Side-chain variants of a minibinder against sporulation protein YqfC

The starting design was a 91-residue minibinder that laid its second helix and first strand against strands and adjoining loops of its target, sporulation protein YqfC from Evtepia. All structures and binding outcomes described here were predictions, with no experimental measurements behind them.

Target sequence: MEKNPRKESLLEKTAHTFDLPADAVAGLPRVELLGDRELRMENHKGILAYGREEIHVSGGRLIVRITGTELELRAMNAGELLITGHICTVELT

Starting design: SLLPMTEEEAEELREWLLEIKKMDFATVDEAKEEILKLMNEYTKKYDIIFFFDIDDEKNTIIVEVDILMVDGSIKIVKVLFKIKGLEELLQ

Predicted complex (target, then binder):
């Protein structure tokens, strides 16, 4: 598995393909879903609440509220996290 | 940017995990909440990764922390949490 090359690769492809300014997307939370079973988040600012049916993750100026069943935090570092389970909603507030 | 840890800082993290292990929890979810506090504090400052292996049938949580040390090495701290549950706490 590639370490940080995915993040750098994505920025290069995105900047080339979509002509997005890098500073406009830098620091914003990015939420990726693999169907309704996995959620990956980048640029998070920590977990605010954690349960099996509801997880709140800070994205800085917004909060990502994830609901579902059997939600589990599987991995986390300063900027990335992985949640698995049966995801019902992802709400931005 | 995120910092590497000294041996003293890594030992402090390990000691905090062991303090959490001494607490009596009725459920795995209660233990997860305490580990979350430690996790939120350390991921803000240090170059570390937390991994969680949770077994609800055995009421265990294995927390692995991979830590970048100041000498460039990776230190691995692994702590097993065995959750007693309400029935066991009432004995």

On the binder's first strand, Phe50 and Phe52 formed backbone hydrogen bonds with target Met76 and Arg74, respectively. From the helix, binder Leu36 rested on target Ile47, and binder Met39 on target Leu73 and Met76. Binder Lys32 and Asp56 formed salt bridges with target Glu72 and Arg52, respectively. Each round mutated the best binder so far, called the baseline.

1. Predicted affinity (Met39Leu): no real departure from the baseline. The methionine had touched target Leu73 and Met76, whereas the shorter, branched leucine found no lasting partner. The pose shifted and binder Phe50 met target Met76, perhaps compensating. The mutation was not kept.

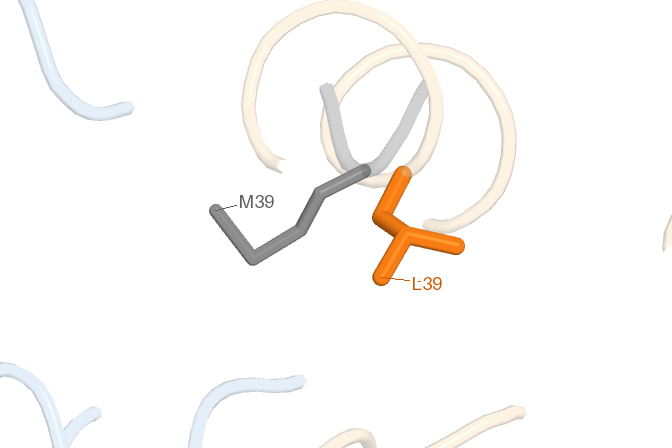
Met39Leu, with the old binder laid onto the new pose, the old side chain gray and the new orange; target residues, blue in close-ups, are too distant to appear here. The close-ups each come from a single predicted structure, whose polar contacts are dashed; the text goes by what most predictions agree on, which may be fewer bonds.

2. Binding was examined for Lys44Arg, and the computed result was parity with the baseline. Neither side chain at this helix position engaged the target steadily, and the positive charge was conserved. Lysine stayed.

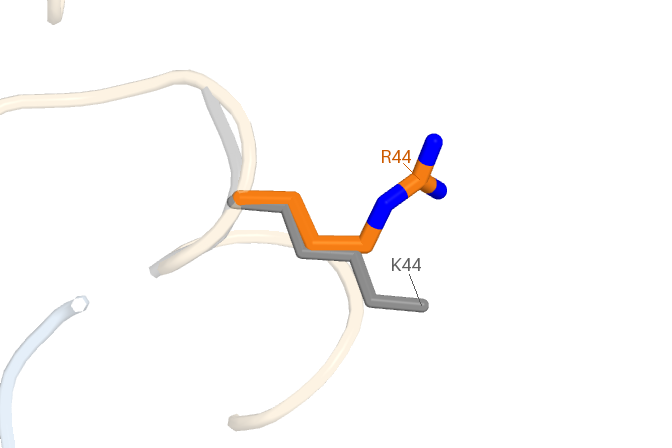
Lys44Arg, with the old binder laid onto the new pose and no target residue near enough to draw.

3. The Met39Glu variant was predicted to bind less strongly than the baseline. It could not be placed reliably on the target, so its contacts were unknown. A carboxylate was probably costly beside the nonpolar target Leu73 and Met76, where uncharged leucine had been tolerated. Methionine was retained.

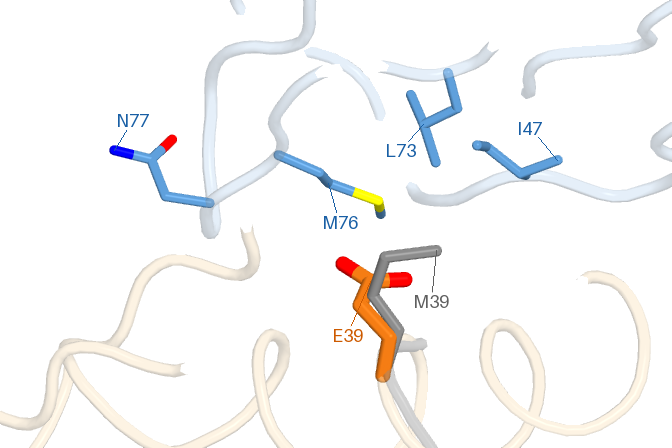
Met39Glu laid onto the earlier pose, with target Ile47, Leu73, Met76 and Asn77.

4. Once Ile49Val was introduced, the modelled interaction persisted essentially unaltered. Both residues leaned from the first strand onto target Asn77, suggesting that isoleucine's extra carbon added little. The baseline stood.

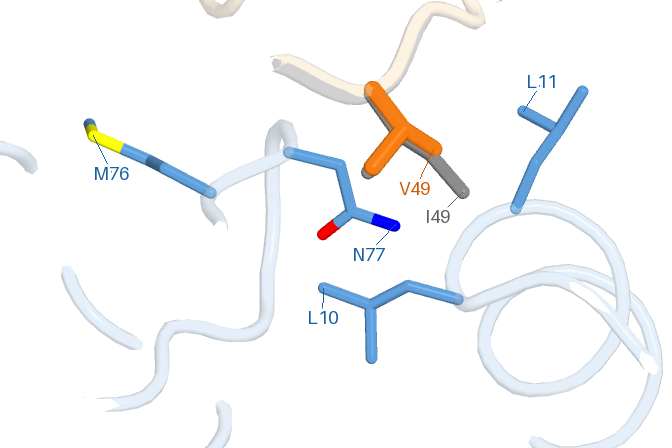
Ile49Val, with the old binder laid onto the new pose, beside target Leu10, Leu11, Met76 and Asn77.

5. Predicted affinity (Lys32Met): a large improvement over the baseline. On the helix, lysine had lain against target Tyr50 and paired with target Glu72, but it also sat near the positive target Arg52. Methionine kept the tyrosine contact without the charge, and binder Ile54 gained a backbone hydrogen bond to target Glu72. Relief of repulsion and a more hydrophobic partner for the ring plausibly outweighed the lost salt bridge. The mutation was carried forward.

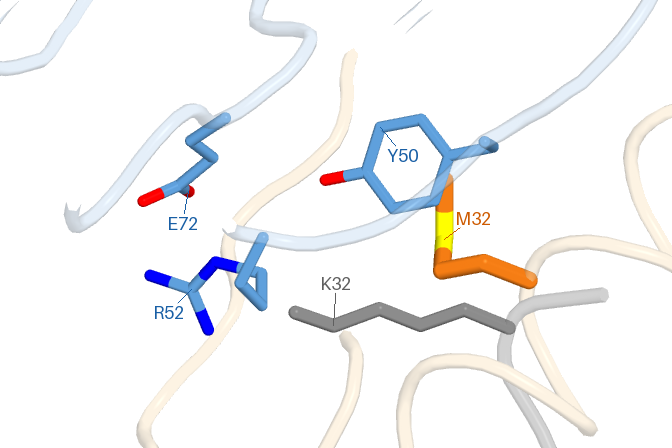
Lys32Met with target Tyr50, Arg52 and Glu72.

6. For Ile76Val, the binding prediction came out level with the baseline. This third-strand position had no persistent target contact in either form. A salt bridge between binder Asp47 and target Arg6 disappeared without evident cost. Isoleucine stayed.

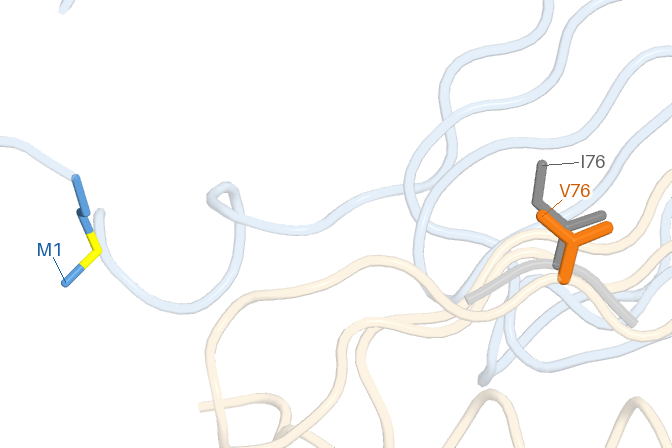
Ile76Val with target Met1.

7. The Glu33Lys + Asn40Ile variant was expected to bind about as strongly as the baseline. Both helix positions gave up hydrogen bonds to the target backbone, at Tyr50 and Ile47 respectively. The lysine still lay against target Tyr50, while the isoleucine only grazed target Ile47 and Met76. The contacts did not explain why these losses were tolerated, and neither mutation was kept.

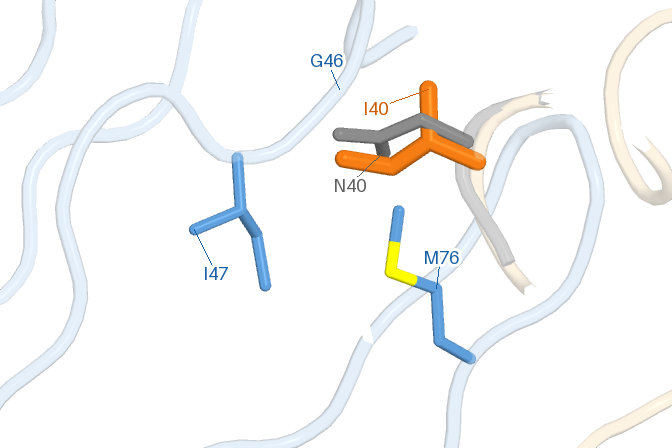
Asn40Ile with target Gly46, Ile47 and Met76.

8. Once Asp29His was introduced, the predicted interaction weakened. From the helix, aspartate had fitted against target Gly51 and Arg52 and hydrogen-bonded to the arginine's backbone. Histidine moved both its packing and its hydrogen bond to target Tyr50, and binder Asp47 lost its salt bridge to target Arg6. A small, negative acceptor apparently suited this target loop better, and aspartate remained.

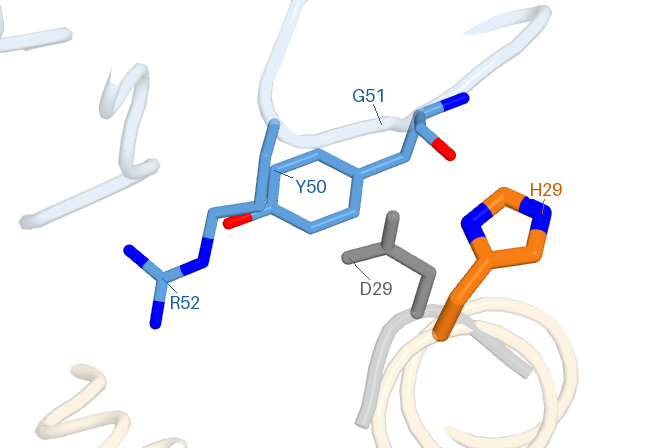
Asp29His with target Tyr50, Gly51 and Arg52.

9. Computed affinity (Glu33Asn): an improvement over the baseline. Both helix residues touched target Tyr50 and hydrogen-bonded to its backbone, so the contacts alone did not explain the gain. A shorter, neutral amide may have made that bond at a lower cost in flexibility and desolvation. Asparagine joined the baseline.

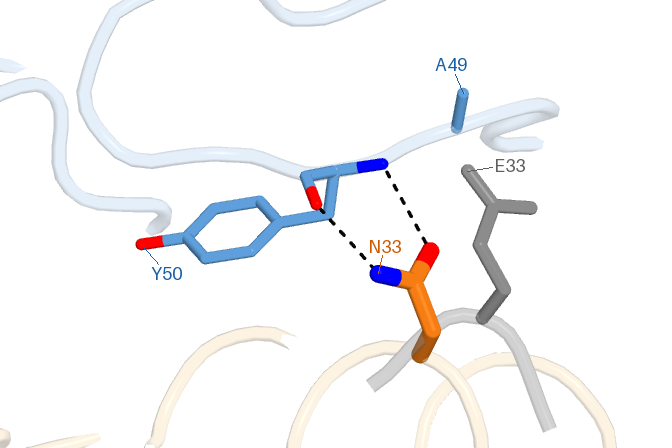
Glu33Asn with target Ala49 and Tyr50.

10. Binding was examined for Met39Leu + Ile74Glu, and the predicted result was parity with the baseline. Leucine again lost methionine's contacts with target Leu73 and Met76, while binder Leu36 and Phe50 picked up those residues. Binder position 74, on the third strand, had no stable partner before or after. The pair was set aside.

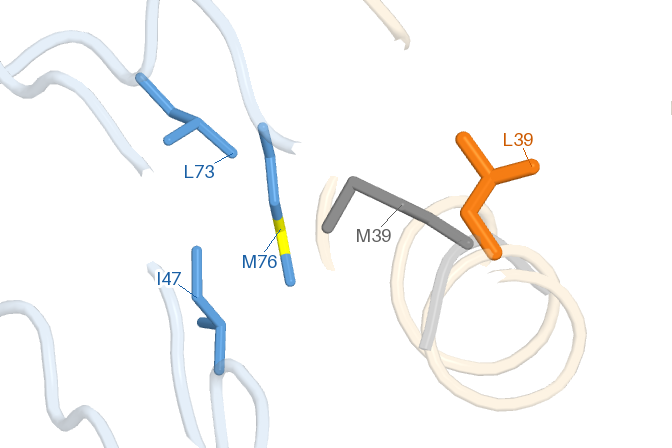
Met39Leu with target Ile47, Leu73 and Met76.

11. The Ile54Val + Glu64Gln variant bound less strongly than the baseline in the prediction. On the first strand, isoleucine had reached target Tyr50 and Glu72, but valine merely brushed target Arg52 and Glu72. Binder position 64, on the second strand, made no lasting contact either way. Lost packing was the likelier cause, although the mutations were not tested separately. Both were dropped.

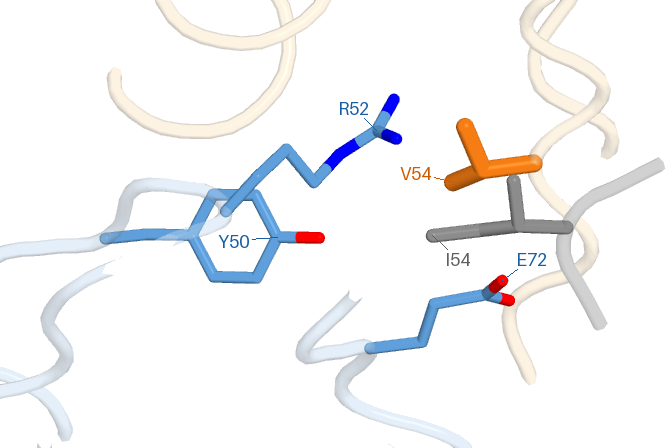
Ile54Val with target Tyr50, Arg52 and Glu72.

12. Once Asp56Tyr + Ile74Tyr was introduced, the modelled interaction strengthened. At binder loop position 56, a salt bridge to target Arg52 gave way to tyrosine packing against the same residue. Aromatic rings pair well with arginine, whereas exposed salt bridges often contribute little. Binder Tyr74 had no steady partner, which pointed toward position 56, but no variant isolated either mutation. Both were carried forward.

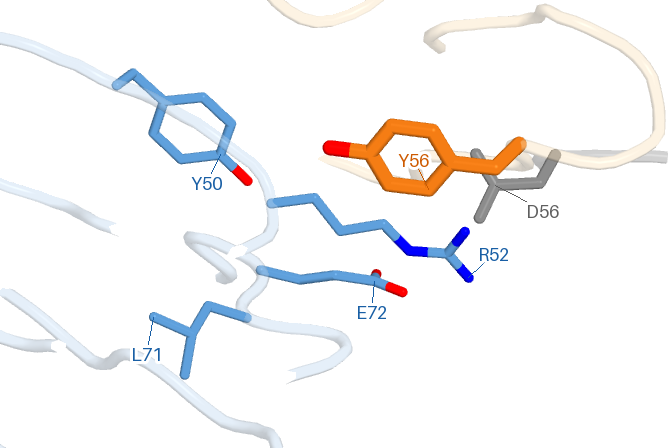
Asp56Tyr with target Tyr50, Arg52, Leu71 and Glu72.

13. Predicted affinity (Lys78Tyr): no appreciable change from the baseline. Neither residue at this third-strand position held a contact with the target, so the new ring presumably had little to offer. Lysine stayed.

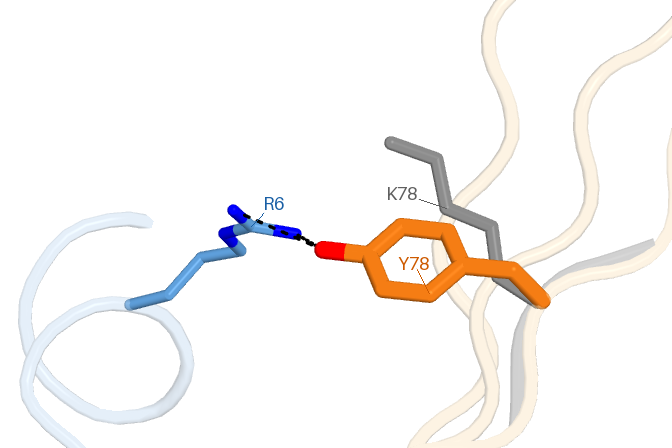
Lys78Tyr with target Arg6.

14. For Thr43Met, computed binding was on a par with the baseline. From the helix, threonine had touched target Asn77, and methionine extended this to target Met76 and Ala78. However, binder Met39 parted from target Leu73, and binder Asn40 from target Gly46, so the gains and losses may have cancelled. Threonine was retained.

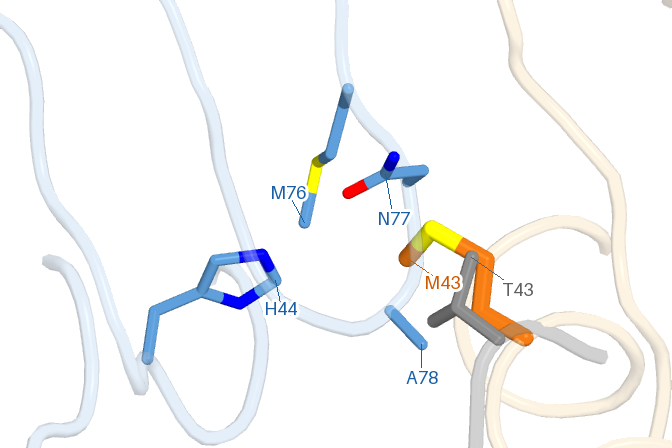
Thr43Met with target His44, Met76, Asn77 and Ala78.

15. The Phe51Ile + Phe52Lys variant was predicted to bind far less strongly than the baseline. On the first strand, binder Phe51 had covered target Ala75, which isoleucine scarcely reached. Binder Lys52 still touched target Leu73 and added hydrogen bonds and a salt bridge to target Glu72, but the backbone pairing with target Arg74 was gone. The new polar contacts probably could not replace strand pairing and aromatic bulk, though each mutation's share was unresolved. Neither was kept.

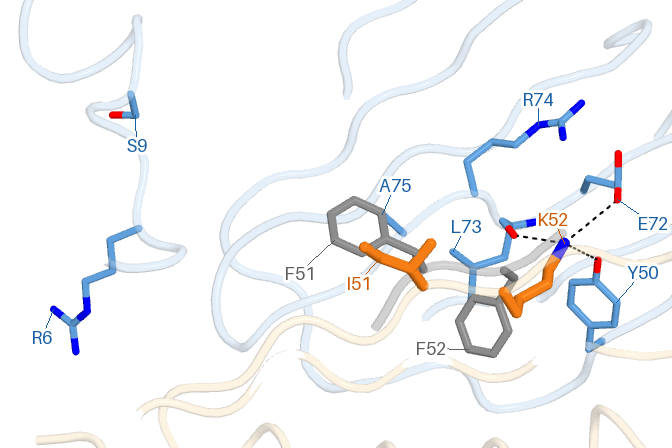
Phe51Ile + Phe52Lys with target residues including Tyr50, Glu72, Leu73, Arg74 and Ala75.

16. Once Phe50Val was introduced, the predicted interaction strengthened. Valine preserved the backbone hydrogen bond to target Met76 and also nestled against that residue, as binder Thr43 and Phe52 now did. Binder Leu36 reached target Leu73, while binder Met39 and Ile49 lost their contacts. The small, branched side chain, well suited to a strand, may have let its neighbours settle more closely. The mutation was kept.

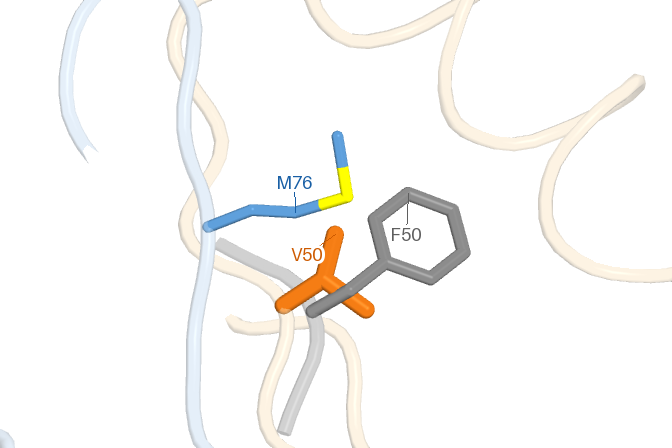
Phe50Val with target Met76.

The best design overall carried Lys32Met + Glu33Asn + Phe50Val + Asp56Tyr + Ile74Tyr. It ranked far above the start in predicted binding, and its interface was modelled with confidence.

Final design: SLLPMTEEEAEELREWLLEIKKMDFATVDEAMNEILKLMNEYTKKYDIIVFFDIDYEKNTIIVEVDILMVDGSYKIVKVLFKIKGLEELLQ

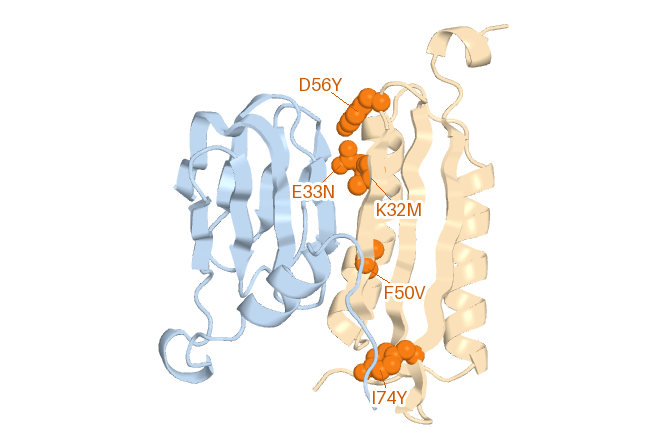
The final complex, with the target pale blue, the binder pale orange and side chains that differ from the start as orange spheres.

Against this target, the predictions favored a binder strand paired with the backbone of target Arg74 and Met76. Along it, they preferred a small branched residue at binder position 50, the phenylalanines at 51 and 52, and probably a side chain at 54 long enough to reach target Tyr50. On the binder helix, they favored aspartate at 29 beside target Arg52, nonpolar methionine at 32 and a short neutral amide at 33, the last two against target Tyr50. Binder Leu36, never varied, spanned target Ile47, Tyr50 and Leu73. An aromatic ring at binder position 56 appeared to suit target Arg52, although it was tested only in a pair.

The predictions argued against lysine at binder position 32, histidine at 29, a negative charge at 39, and trading the strand's phenylalanines at 51 and 52 for smaller or charged residues. Single mutations outside the interface made little difference. Overall, close packing and intact strand pairing seemed to count for more in predicted binding than salt bridges did.